# Fitting a minibinder to an acidic site on an amidase

The target, an amidase from Bacillales, presents a site where aspartates and glutamates lie among aromatic rings. Covering a carboxylate strips away its water, so a binder must repay that cost with salt bridges or hydrogen bonds while also fitting against the rings.

All structures and outcomes here are computed by a structural model, so they are plausible predictions that no measurement has checked.

Target sequence: MSLNSTTIKADSITEDERSTWIWNPWILVDNEIDTLQFLENKQINKVYLQIDYEISRSVYQNFIEKATAKNILIYALAGETYWITENGMEYQNQLMDWLELYQREATEAQRFLGIHLDIEPYDTNIWSTKQTIAIQTYQQLVIHAKKKARPLKLTLELDIPFWYDEISYETKYGKGILSEWLINYSDGVTIMAYRDNSQDIIQIVKNEIEYAKRMDKKVVVGVETLKSAEGDLVSFSEEGEAYMDRQLKKVQKHFLKKQSFKGIAIHHLESWMEMRP

Starting binder sequence: EILVIIRRKGGRRLRVVLKDPEKLPPELREQVYEILREHLGDFESNEIIKEFDDPKEAPAKYKEVQRALRQAFAQFPGYNFYNYVRFYRSRRYR

This is the structural model for those sequences.
Amino acid sequence: MSLNSTTIKADSITEDERSTWIWNPWILVDNEIDTLQFLENKQINKVYLQIDYEISRSVYQNFIEKATAKNILIYALAGETYWITENGMEYQNQLMDWLELYQREATEAQRFLGIHLDIEPYDTNIWSTKQTIAIQTYQQLVIHAKKKARPLKLTLELDIPFWYDEISYETKYGKGILSEWLINYSDGVTIMAYRDNSQDIIQIVKNEIEYAKRMDKKVVVGVETLKSAEGDLVSFSEEGEAYMDRQLKKVQKHFLKKQSFKGIAIHHLESWMEMRP
Amino acid sequence: EILVIIRRKGGRRLRVVLKDPEKLPPELREQVYEILREHLGDFESNEIIKEFDDPKEAPAKYKEVQRALRQAFAQFPGYNFYNYVRFYRSRRYR
């Protein structure tokens, strides 16, 4: 947080984000101690934690309190491709209602600090056949999420693929480039920059980093550790953790002077835990 | 040792891999097979790939299979669920 945000230029002290996804929240029940140890050992300072309505809120309260004590920020992870339907707002409102109740009952140390949405509208038939409608529905969901998050004091972050900078939109929300609309409307984006080397990662996120710089916005660069059926070049699983760490250090060095670069996100906790050294 | 891997890709695809299922106690192994057949249909190999037309199905089955497998493993104290089963999420980005 900038203590002098009202000045023309704040101190250049940057806290690099180092984050990961927890898609299986039952790990909080089954393996909480090892999960917290792993997060601390890997210097993770933010976690996108999947909301599962079948898990007791007290389980989340306990985990978040312990994570907060270790200075690990917890964001509520949600979103599904099937939200791109006429019922999508209802699914999103279910999430927001759950979060409202949760935040009201939670202590400050037990609260989520934001919402991290992974909707991926391109994984729908509508995206392929009626893309303008899919994009407009996605924009509606983002607008609504931001509106609902504000009174809860939750920031709104989005996962987006690196190629959204090639997607033009013309919807009732305007005309432009999809990546730019999302960077501008949200509080931050995590780019799925799934390549297995620093030079390719840097190349595929450069448009988003430059746009975010012009707009005084933040971008997180996400990488993959799970073996991908889409090819060997999209994940670090084949090369291993030591190689990944060296490549990510190169990415961080490259963007050190770019104020729009917020940090690195590593997808995802369980596949990272299983990586070869 | 991971013996069962369930992998979800988006809303329409699940892949299950059974690694050395003979290492599970026979009663637990049969429950695993029964759960997988009930939710994903018949299979004759150690790899099951299921694709769905409705994008809500893979997320629902992913959760249902996890719930059922957790219950089955809970009956066998020496077989802690998290030591043997993994649930992964693949991303589609193109």

## The second strand and the acidic pocket

The first variant carries Arg13Glu, in the binder's second strand, and predicted binding is stronger. Arg13 has no lasting target contact, and the glutamate only grazes target Ala229.

The gain may come through its neighbours. Binder Arg12 gains salt bridges to target Glu80 and Asp118, while binder Arg8 switches from target Glu80 to Asp123, and binder Arg7 lets go of target Leu226 and Lys227. This variant becomes the running best.

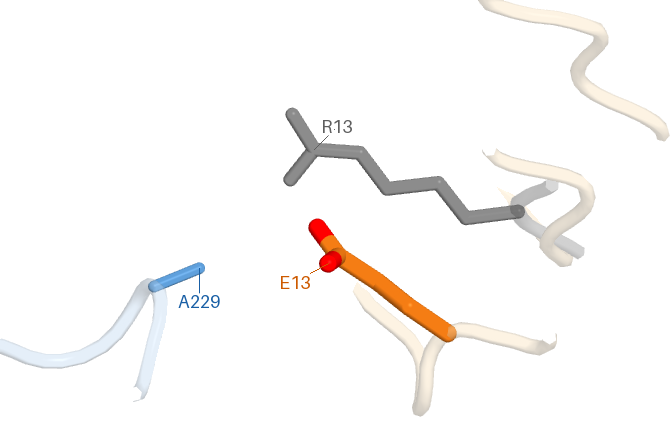
Arg13Glu near target Ala229, with the old binder laid onto the new pose, the old side chain gray, the new one orange and the target blue. Here and below, any dashes link polar atoms that lie close in one sampled model; the description keeps to bonds found in a majority of the models.

Arg91Asn, in the binder's C-terminal loop, leaves predicted binding about the same. The arginine occupies a target pocket, forming salt bridges with Asp118, Glu120 and Asp159 and lying against Met192, Tyr194 and His267. Asparagine keeps that packing and hydrogen-bonds to Asp118 and Glu120, which suggests that neutral donors can stand in for the charge. Arg91 stays.

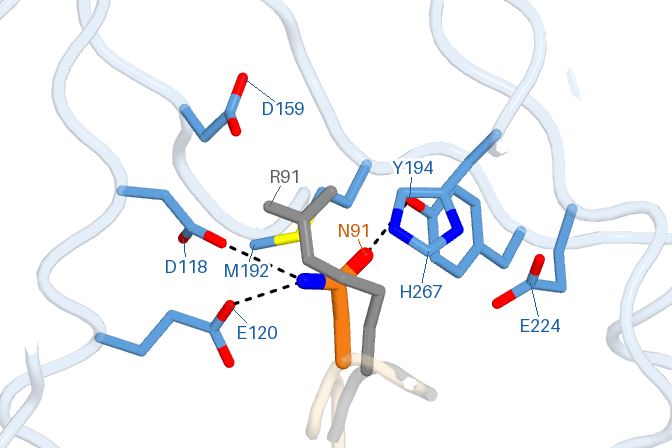
Arg91Asn among target Asp118, Glu120, Asp159, Met192, Tyr194 and His267.

With Arg12Leu, in the loop before the binder's second strand, predicted binding is far weaker. Arg12 pairs with target Glu80, Asp118 and Glu120, and its backbone hydrogen-bonds to Asp123. The leucine variant cannot be placed reliably, so its contacts are unknown. A hydrocarbon side chain presumably leaves those carboxylates uncompensated, and the replacement is dropped.

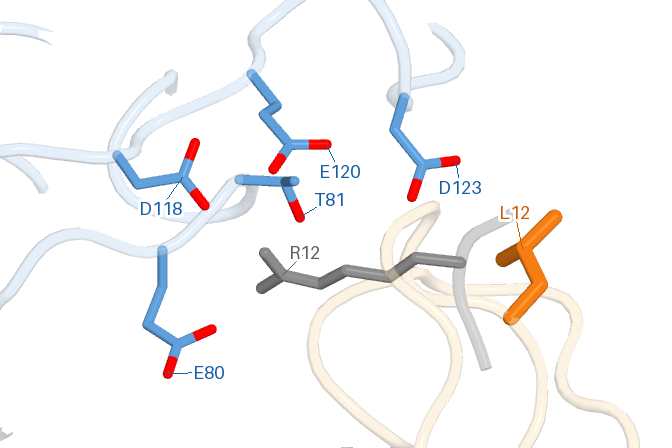
Arg12Leu laid onto the earlier design's pose, beside target Glu80, Asp118, Glu120 and Asp123.

## The fourth strand and the pocket's aromatic wall

Arg89Met, in the binder's fourth strand, weakens predicted binding. Both side chains rest against target Trp23, and the backbone hydrogen bond to target His268 survives. Methionine, however, cannot form the salt bridge to target Glu80, which is the likely cause. The running best keeps Arg89.

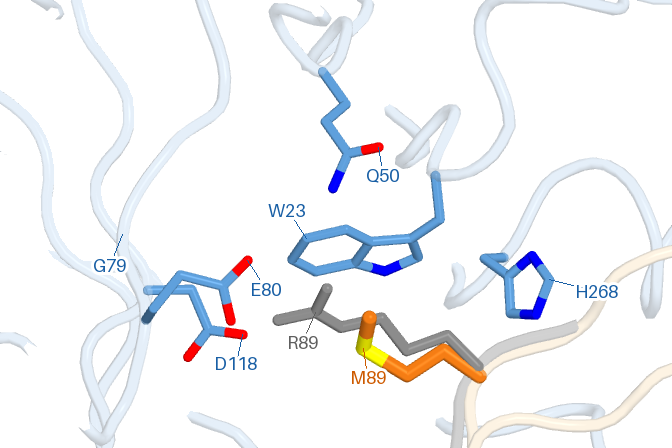
Arg89Met with target Trp23, Glu80 and His268.

Arg91His, in the binder's C-terminal loop, gives stronger predicted binding. Histidine gives up arginine's salt bridges but hydrogen-bonds to target Asp118 and Tyr194, and it adds target Trp21 to the existing packing. Nearby, binder Arg89 gains a hydrogen bond to the backbone of target Gly79.

A compact polar group may suit this pocket, provided it reaches far enough, since the shorter asparagine brings no gain. His91 joins the running best.

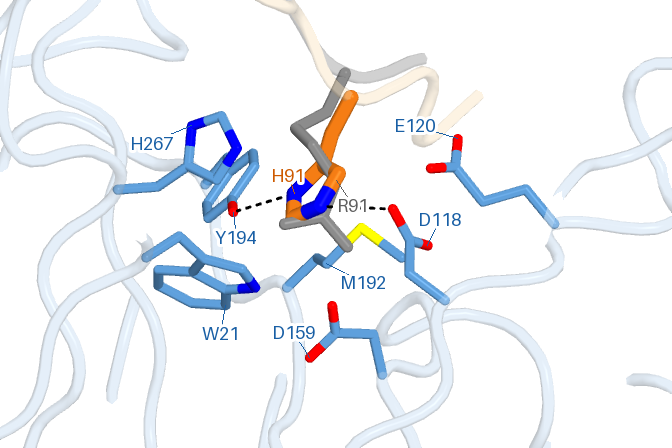
Arg91His among target Trp21, Asp118, Met192, Tyr194 and His267.

## The rim around target Asn24 and Asp30

After Phe81Ile, in the loop before the binder's fourth strand, predicted binding is stronger. Either residue merely brushes target Asp30, so direct contacts do not explain the result. Isoleucine may let the loop settle differently, as binder Asn80 gains a hydrogen bond to the backbone of target Asp30 and binder Tyr82 gains one to target Asn31. Ile81 is carried forward.

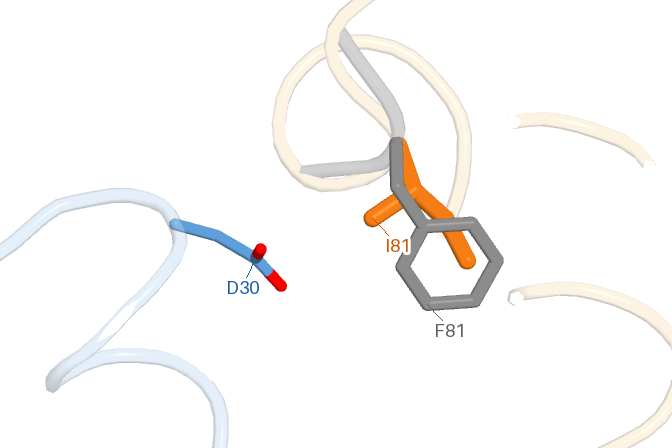
Phe81Ile beside target Asp30.

Phe87Ile, in the binder's fourth strand, makes little difference to predicted binding. Both residues lie against target Asn24, so the ring seems dispensable. Binder Tyr88 picks up contact with target Glu274, while binder Gln66 loses its hydrogen bond to target Asn24. Phe87 is retained.

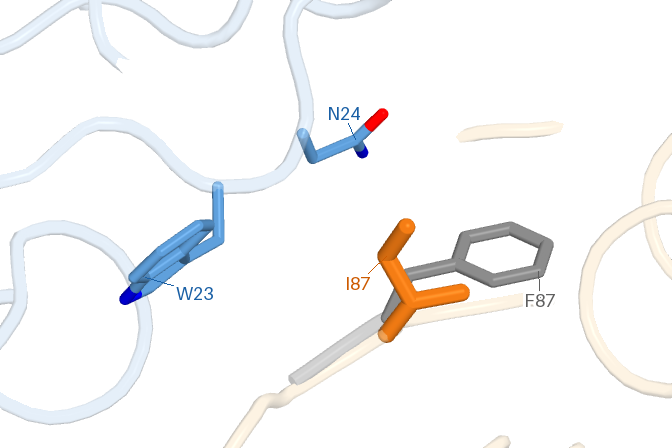
Phe87Ile next to target Trp23 and Asn24.

With the binder loop replacement Tyr82His, predicted binding holds roughly steady. Tyrosine touches target Ile27 and Asn31 and hydrogen-bonds to the latter. Histidine loses Ile27 but preserves both interactions with Asn31, so a smaller polar ring appears sufficient. The running best keeps tyrosine.

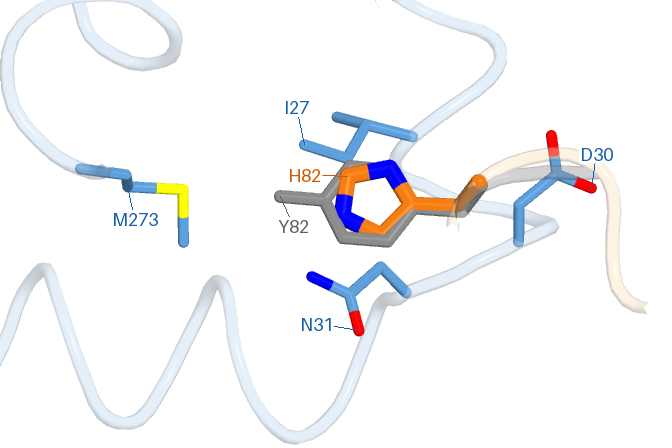
Tyr82His with target Ile27, Asp30, Asn31 and Met273.

## The pocket's flanks and the second helix

Tyr93Lys, near the binder's C-terminus, yields similar predicted binding. Tyrosine lies against target Met192, Tyr194, Glu230 and Val234. Lysine loses Met192, adds a salt bridge to target Glu224 and keeps the backbone hydrogen bond to target Trp163. The new charge pair may only repay its own desolvation, and it is not adopted.

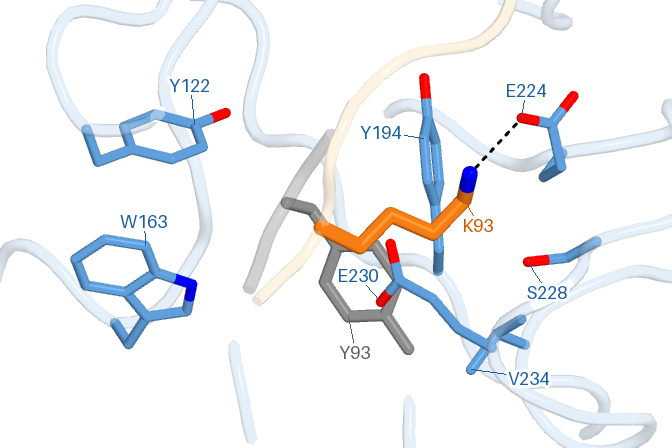
Tyr93Lys among target Trp163, Tyr194, Glu224, Glu230 and Val234.

When the binder loop carries Arg12Lys, predicted binding is essentially unchanged. Lysine loses the salt bridge to target Glu80 but holds those to Asp118 and Glu120. Set beside the leucine result, this suggests that positive charge matters more here than arginine's particular shape. Arg12 remains.

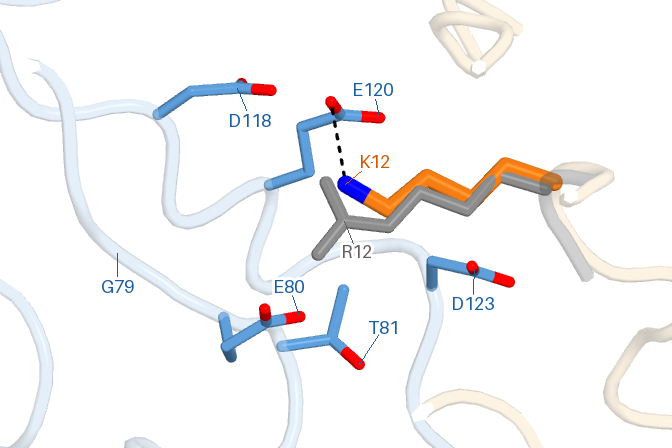
Arg12Lys facing target Glu80, Asp118, Glu120 and Asp123.

Pro59Ala, in the binder's second helix, leaves predicted binding much as it is. Proline sits against target Tyr82, which the smaller alanine scarcely reaches. Binder Lys56 gains contact with target Tyr91, perhaps making up the difference. The running best retains Pro59.

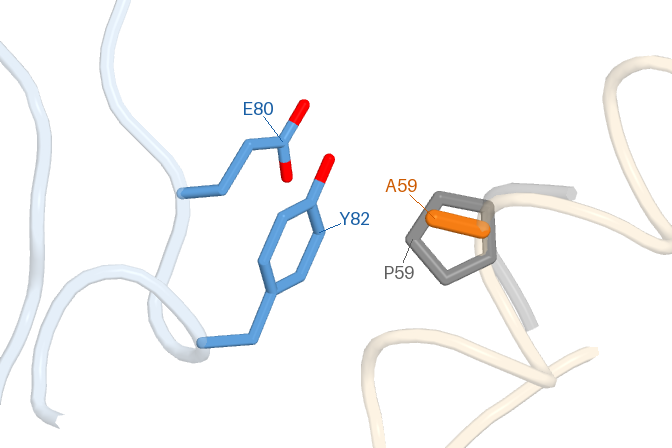
Pro59Ala near target Glu80 and Tyr82.

## The C-terminal loop

For His91Gln in the binder, predicted binding is comparable to the running best. Both residues hydrogen-bond to target Asp118, Asp159 and Tyr194 in this background. Glutamine loses the packing against target Trp21 but adds a hydrogen bond to His267.

An aromatic ring therefore seems unnecessary. Glutamine and histidine place polar atoms at a similar reach, between those of asparagine and arginine, which may be what counts. His91 stays.

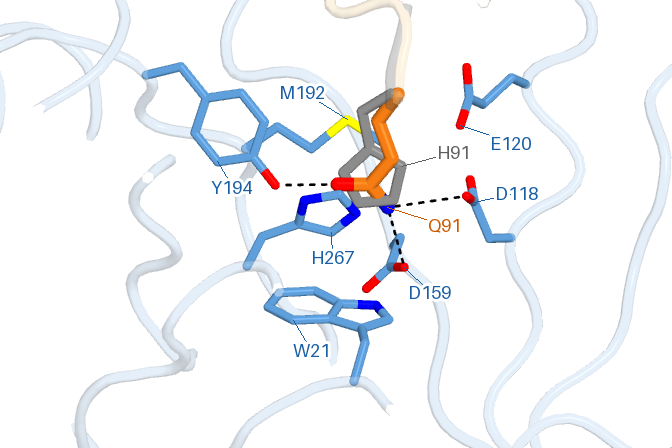
His91Gln among target Trp21, Asp118, Asp159, Tyr194 and His267.

Tyr93Gly removes a binder side chain, and predicted binding is about level. The packing against target Met192, Tyr194, Glu230 and Val234 disappears, while the backbone hydrogen bond to Trp163 persists. Tyrosine, lysine and glycine all share that bond, so the backbone probably matters more than the side chain. Glycine is not carried forward.

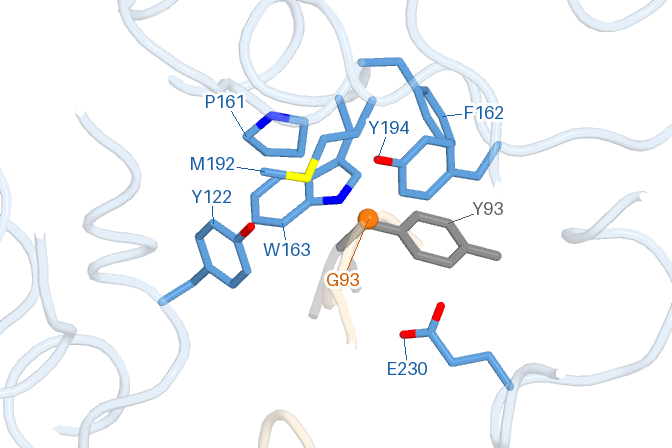
Tyr93Gly with target Trp163, Met192, Tyr194 and Glu230.

Arg92Tyr, in the same binder loop, has no appreciable effect on predicted binding. The salt bridges to target Asp123 and Glu230 vanish, but tyrosine keeps the backbone hydrogen bonds to target Glu120 and Tyr122 and the packing against Tyr122 and Asp123. Charge appears optional at this position. Arg92 is kept.

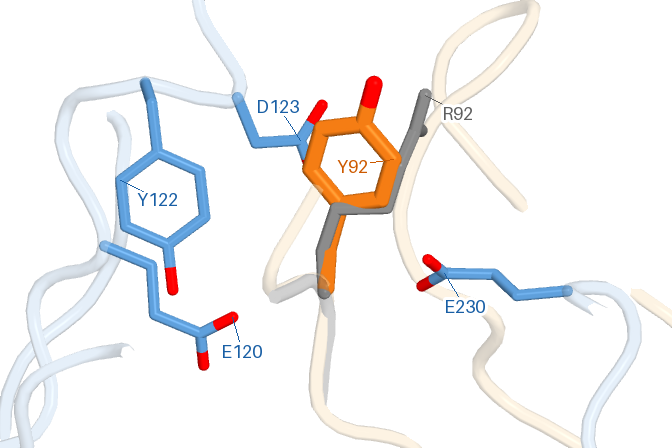
Arg92Tyr beside target Glu120, Tyr122, Asp123 and Glu230.

## The whole interface

The best design overall combines Arg13Glu, Arg91His and Phe81Ile, and its predicted binding is far stronger than that of the starting binder.

Final binder sequence: EILVIIRRKGGRELRVVLKDPEKLPPELREQVYEILREHLGDFESNEIIKEFDDPKEAPAKYKEVQRALRQAFAQFPGYNIYNYVRFYRSHRYR

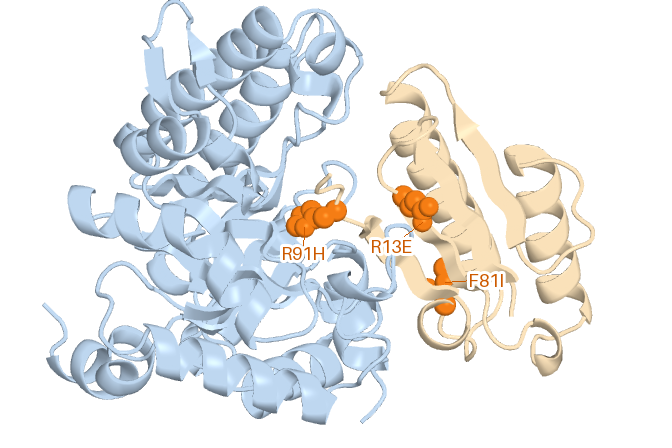
The final complex, with the target pale blue, the binder pale orange and the side chains that differ from the start as orange spheres.

The predictions favor positive charge at specific binder positions: arginine or lysine at 12, facing target Asp118 and Glu120, and arginine at 89, against target Trp23 and Glu80. At binder position 91 they prefer a medium-sized hydrogen-bonding residue, histidine or glutamine. They also favor binder Glu13 and Ile81, which seem to act by positioning their neighbours.

Binder positions 92 and 93 appear to contribute largely through backbone hydrogen bonds, and 59, 82 and 87 tolerate the smaller residues tried. The predictions argue against nonpolar replacements at 12 and 89, and against assuming that an acidic target rewards arginine everywhere.